Student: The target is an acylphosphatase from Planctomycetota: MFAVQVRYYGRVQGVGFRATARDTARGFKLGGWVRNEPDGTVLLHAQGPESEVEAFLADLHERMSRFITREERTSVAASDKFSSRFEILR

The starting minibinder is: SFDREAVVEVFRLLAGDEAELARFYEDPDAFDDAWDDISEALYEAEGGGPIAGLLRRILFEPPDEAALRERLTALRREYPDPFARAREVLLAQ

Predicted structure:
């Protein structure tokens, strides 16, 4: 199970980032979550087949690129809790 | 491109309440939460049909402001209350 976390920097809050991520994720076989962070960043977790996760991240970046100034990607352990659903955490 | 004022126009057409609309202008968290709720209610209400496809393009693709306003106006004329469930869910919060 391929799993990554991505932290998005920029004007990424107040622009519909979480809703766009959830909508984009519906087109891929993956699970995870997305959350606005107190420091103004957006943190995203995605897990699933590597080709699905990579395609999802590429699509999301394309849709939100004008708001993103920097991304930090980290490989992480997969989570049983979010294996098949992509959720917005508030 | 994605424009906060265009999104606010969508909120105005869906919410119907100037007080809630004003709150969205002032608070990025409230804006994101409302957008999340509206997008989910829209998905549930439309069930993935042609109207849902059109609204998804409006909400998640970056139209110019004039095109967005024209499409939303046309949508309201063709479907006078296409977002009744989405509006009810939003206003119940």
């Amino acid at each position: 199970m391929f799993a990554v976390q991505v932290r998005y920097y920029g004007r990424v809050q107040g622009v519909g980032f979480r809703a766009t991520a959830r909508d984009t994720a519906r087109g891929f076989k993956l699970g995870g979550w997305v959350r606005n962070e107190p420091d103004g960043t957006v943190l995203l977790h995605a897990q699933g087949p590597e080709s699905e996760v990579e395609a999802f991240l590429a699509d999301l970046h394309e849709r939100m690129s004008r708001f993103i100034t920097r991304e930090e990607r980290t490989s992480v352990a997969a989570s049983d809790k979010f294996s098949s659903r992509f959720e917005i955490l508030r | 491109s994605f424009d906060r004022e265009a999104v606010v126009e969508v909120f105005r057409l869906l919410a119907g309440d100037e007080a809630e609309l004003a709150r969205f202008y002032e608070d990025p968290d409230a804006f994101d939460d409302a957008w999340d709720d509206i997008s989910e209610a829209l998905y549930e209400a439309e069930g993935g049909g042609p109207i849902a496809g059109l609204l998804r393009r409006i909400l998640f693709e970056p139209p110019d402001e004039a095109a967005l306003r024209e499409r939303l106006t046309a949508l309201r004329r063709e479907y006078p209350d296409p977002f009744a469930r989405a509006r009810e869910v939003l206003l119940a919060q």

All structures and outcomes here come from a prediction model, so real binding may differ.

What does W35F/L59I do to the binder?

Tutor: The modelled interaction gets much stronger, making this the template. F35 rests on target G16 and A19, as the tryptophan did. L59 had no steady contact, whereas I59 meets target F67 and hydrogen-bonds through its backbone to R66. Binder F60 shifts from target A19 toward R63 and R66. Better seating of the fourth helix may help, though either swap could be responsible.

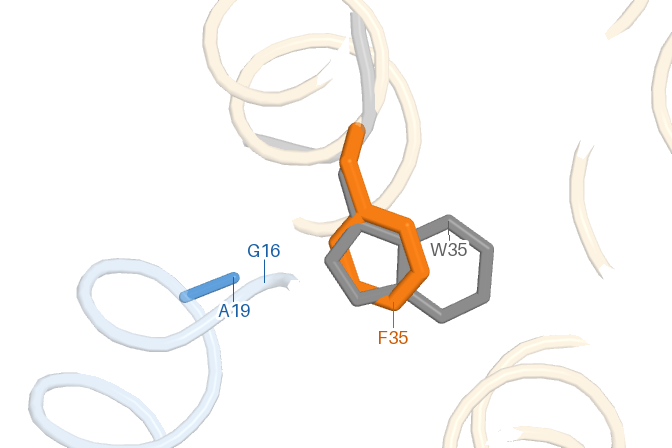
W35F beside target G16 and A19, with the old side chain gray, the new one orange and target residues blue. These views use one predicted model apiece and draw its polar contacts as dashes; the description keeps to bonds found in a majority of the models.

Student: What about P28F/D32N?

Tutor: Predicted affinity is far lower, with no reliable pose. P28 touched target Q13, while D32 hydrogen-bonded to the target's G14, V15 and G16 backbone and to N36. A carboxylate suits such a loop of backbone NH groups, so neutral asparagine is a plausible culprit.

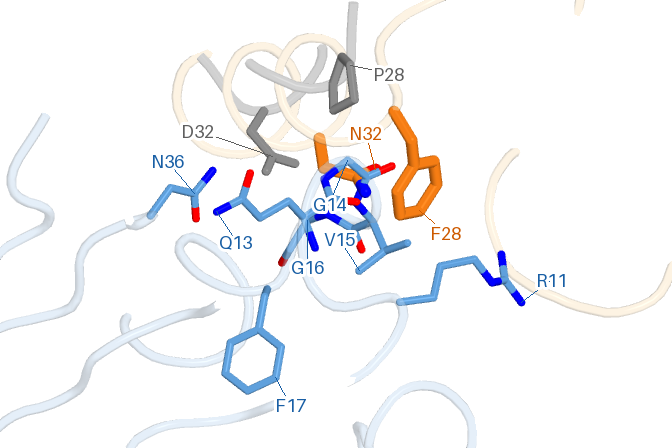
D32N and P28F laid onto the template's pose, near target Q13 to F17 and N36.

Student: And L21V/P28F/S39D?

Tutor: Predicted affinity is higher, and this becomes the template. F28 covers target G14 as well as Q13. S39 only grazed target A19, but D39 packs there and forms a salt bridge with R22. Position 21 makes no steady contact either way. The credit can't be divided, but F28 is tolerated here, which points to D32N in the previous design.

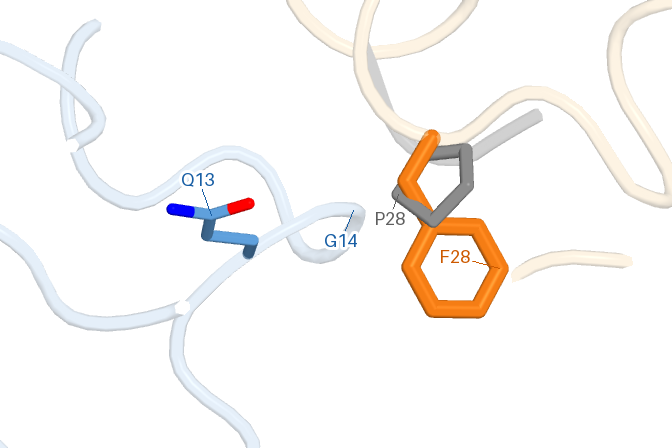
P28F beside target Q13 and G14.

Student: How does F2L/G49P/E78R fare?

Tutor: The modelled interaction gets much weaker, and its pose is uncertain. F2 lay against target V15 and F67, while G49 and E78 had no steady contacts. Proline might strain the fourth helix, but the contacts don't identify a cause.

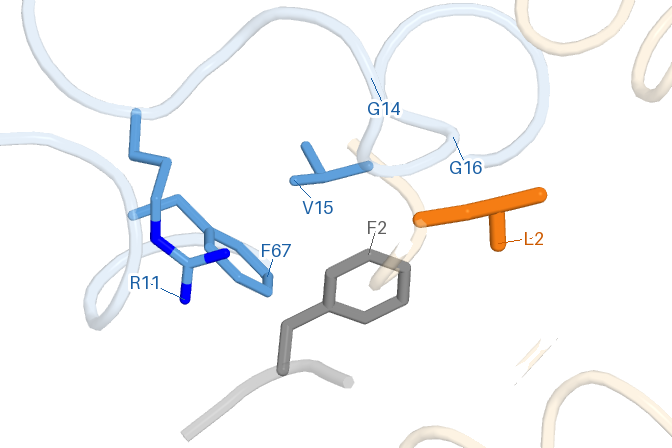
F2L laid onto the template's pose, near target V15 and F67.

Student: What happens with F2E/F35L?

Tutor: Predicted affinity is lower. E2 leaves target V15 and F67, and L35 only brushes G16 and A19. A flat ring probably covers those small target residues better than leucine does, though the swaps aren't separated.

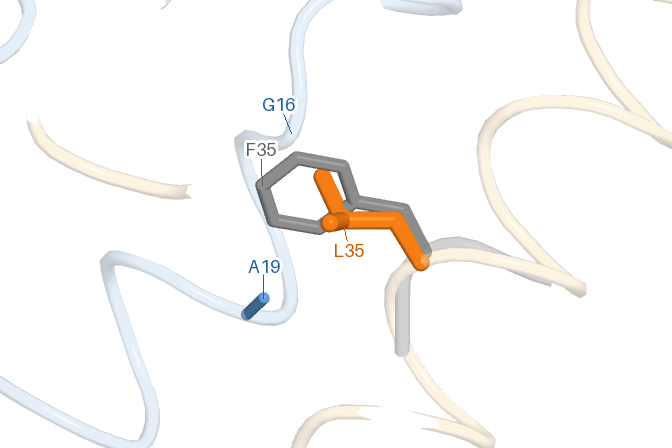
F35L beside target G16 and A19.

Student: And F2E/F60R?

Tutor: This gives a far weaker modelled interaction, without a dependable pose. Besides F2, it removes the ring that lay against target R63, M64 and R66. Another positive charge among those arginines is likely unwelcome.

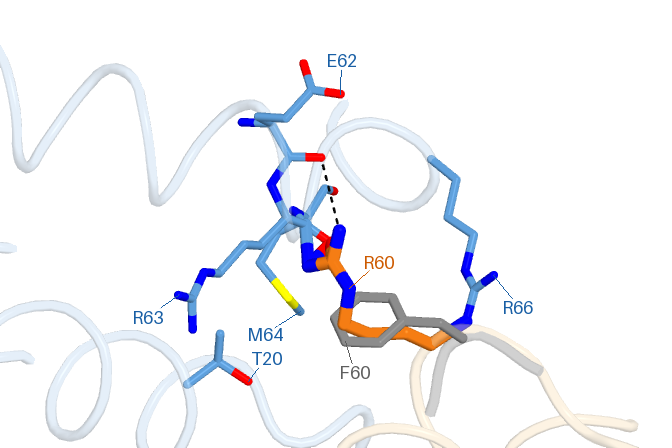
F60R near target R63, M64 and R66.

Student: What comes of F2N/D32Q?

Tutor: Predicted affinity is much lower, and the binder sits differently. N2 has no steady contact. Q32 bonds to the target's Q13 backbone, abandoning the aspartate's bonds to G14, V15, G16 and N36. Longer and uncharged, it apparently fits that loop poorly.

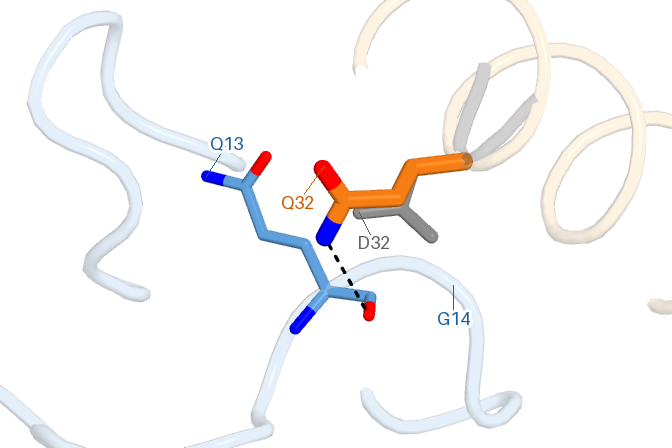
D32Q near target Q13 and G14, with the old binder laid onto the new pose.

Student: How about D33E/D36N?

Tutor: The modelled interaction gets much weaker, leaving no convincing pose. D33 paired with target R18 and R90. D36 paired with R18, bonded to the A19 backbone and touched I88. Lengthening one acid and neutralizing the other may upset a closely fitted network of charges.

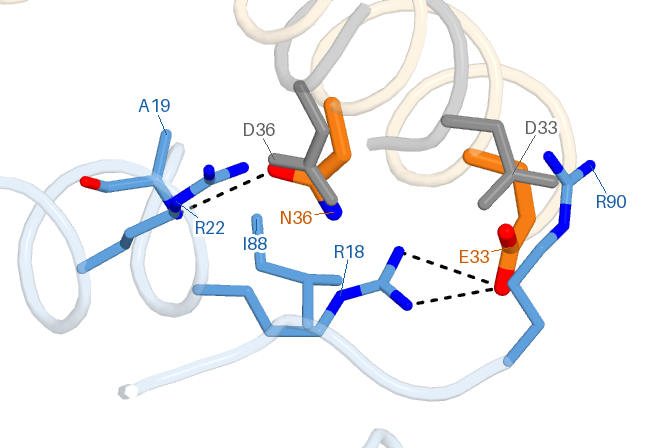
D36N and D33E near target R18, A19, R22, I88 and R90.

Student: What does F31L/D39N/F60H do?

Tutor: It leaves predicted affinity far lower. L31 hardly reaches target G14, where the ring had packed. N39 still touches target A19 but loses the R22 salt bridge. H60 hydrogen-bonds along the target's R63 and R66 region yet gives up F60's packing. Binder F28 also comes off the loop, so several losses may add up.

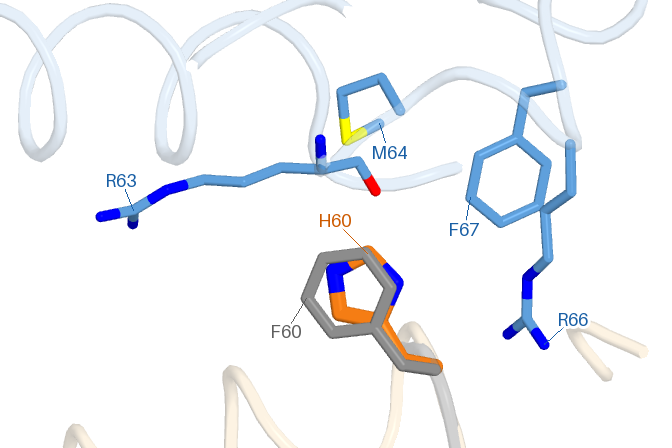
F60H near target R63, M64, R66 and F67.

Student: And F31D/D37V?

Tutor: Predicted affinity is much lower, and no pose is trustworthy. F31 covered target G14, and D37 paired with R90. The new D31 also neighbours binder D32, so lost packing, lost pairing or crowded acids could each contribute.

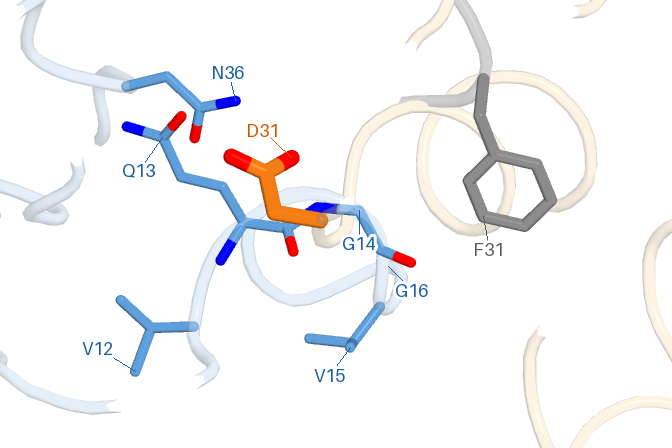
F31D laid onto the template's pose, near target V12 to G16 and N36.

Student: What about F28W/D39E/I59A?

Tutor: The modelled interaction gets far weaker. W28 keeps target G14 but loses Q13. The longer E39 reaches target R26 as well as R22, but leaves A19 and approaches the negative D23. Little A59 loses target F67, and binder F60 comes away from R63 and M64. An added salt bridge seems unable to offset all that.

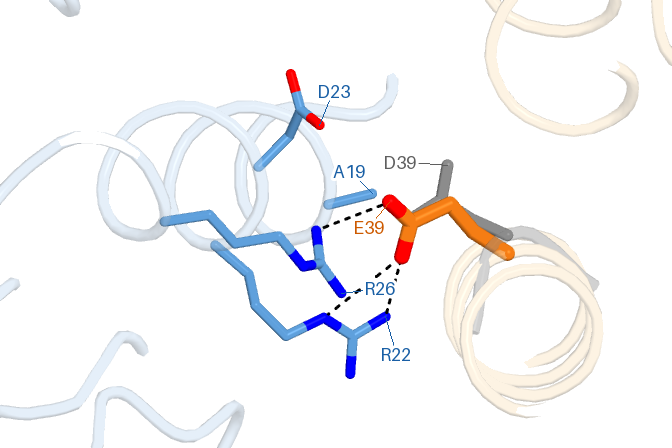
D39E near target A19, R22, D23 and R26.

Student: How does Y43R/F60L turn out?

Tutor: With much lower predicted affinity and an unresolved pose. Y43 lay against target R26, where an arginine would face like charge. L60 stays hydrophobic but lacks a flat face for target R63, M64 and R66. Either change could matter.

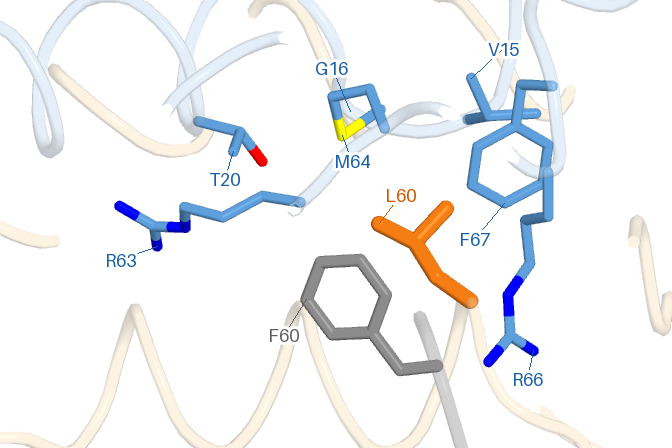
F60L laid onto the template's pose, near target R63, M64, R66 and F67.

Student: And E40W/I59L?

Tutor: The modelled interaction gets much weaker, with no reliable placement. Tryptophan can't reproduce E40's salt bridge to target R22. Position 59, which touched target F67, returns to the leucine that lacked steady contact at the start, so its branching may count too.

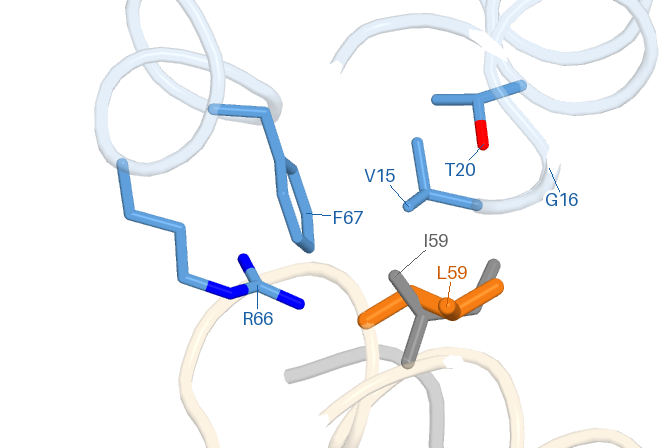
I59L near target V15, G16, T20, R66 and F67.

Student: What happens with F2R/D32M?

Tutor: Predicted affinity is far lower, and the pose is in doubt. F2's ring is gone from target V15 and F67, and methionine offers no carboxylate for the G14 to G16 backbone. The latter fits the earlier results at position 32.

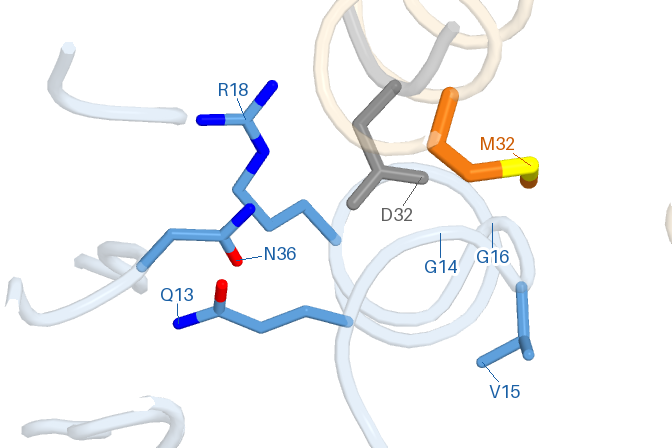
D32M laid onto the template's pose, near target Q13 to G16, R18 and N36.

Student: And F2R/V7I?

Tutor: The modelled interaction gets stronger, giving a new template. Neither R2 nor I7 steadily touches the target. However, binder D3 now pairs with target R66, binder R4 packs on G14, and binder F31 reaches V15. The gain may come indirectly, from the first helix settling differently. F2 is therefore dispensable here, which casts more suspicion on the swaps that accompanied its earlier replacements.

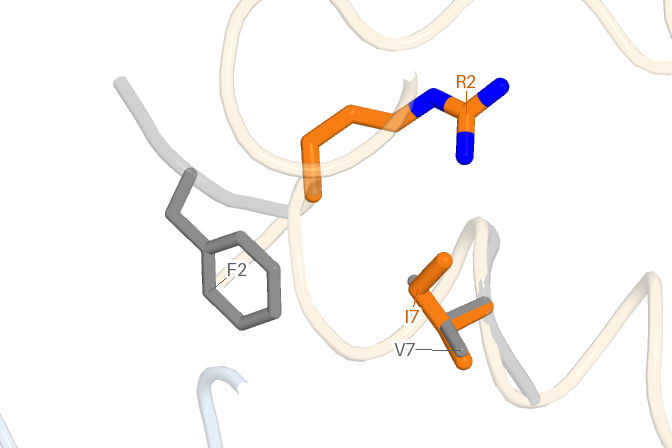
F2R and V7I, with the old binder laid onto the new pose and no target residue close enough to draw.

Student: What does F28H/F35L give?

Tutor: Lower predicted affinity. H28 keeps target G14 but loses Q13, and L35 again only skims G16 and A19. Binder D33 also loses its salt bridge to target R90. Both designs with L35 point toward a ring there, although neither isolates it.

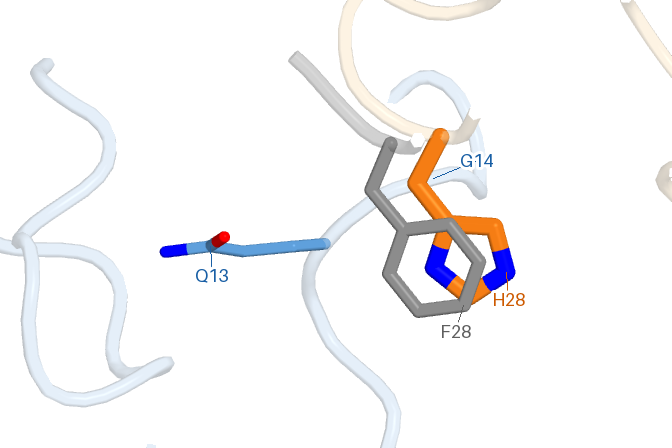
F28H beside target Q13 and G14.

Student: How about R4P/D32T?

Tutor: The modelled interaction gets far weaker, and no clear pose emerges. Proline can't supply R4's hydrogen bond to the target's G14 backbone and may distort the first helix. Threonine lacks the charge and reach D32 brought to that same loop.

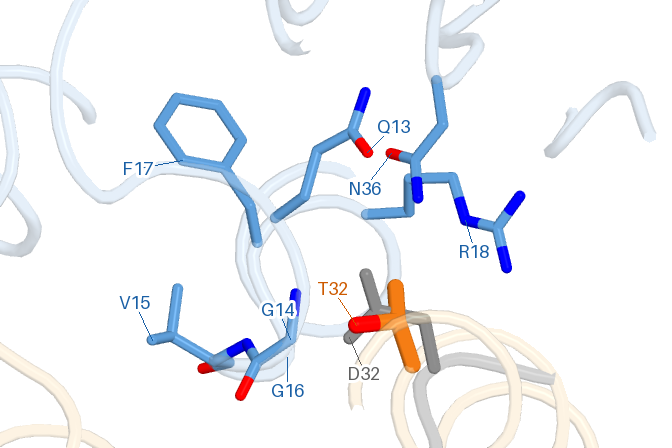
D32T laid onto the template's pose, near target Q13 to R18 and N36.

Student: Which design is best overall?

Tutor: The template carrying F2R/V7I/L21V/P28F/W35F/S39D/L59I. Its predicted affinity is much higher than at the start, and its interface is confidently modelled: SRDREAIVEVFRLLAGDEAEVARFYEDFDAFDDAFDDIDEALYEAEGGGPIAGLLRRIIFEPPDEAALRERLTALRREYPDPFARAREVLLAQ

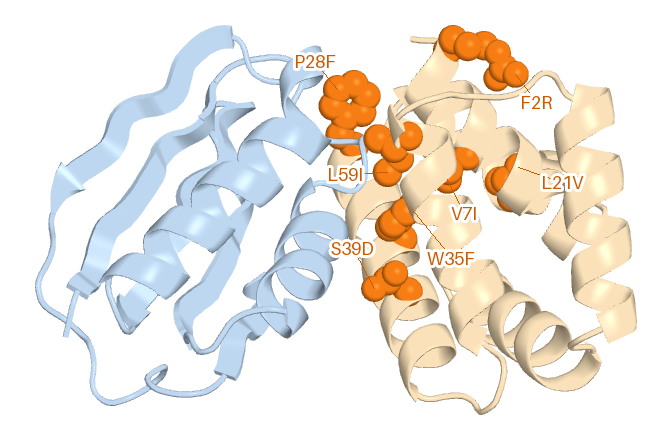
The final complex, with the target pale blue, the binder pale orange and the changed side chains as orange spheres.

Student: So what does this target want from a binder?

Tutor: The predictions favor an aspartate at binder position 32, facing the target's G14 to G16 backbone, with phenylalanines at 28, 31 and 35 covering the loop and nearby A19. Binder R4 also bonds to that loop. Acids at 33, 36, 37, 39 and 40 match target R18, R22 and R90, and Y43 rests on R26. Binder I59 packs against target V15, G16 and F67, while F60 lies against R63. Position 2 needs no ring.

The predictions disfavor replacing D32, neutralizing the acids, shrinking the phenylalanines at 31, 35 and 60, or putting arginine at 43 or 60 against the target's own arginines. Since every design combines swaps, these preferences remain inferences.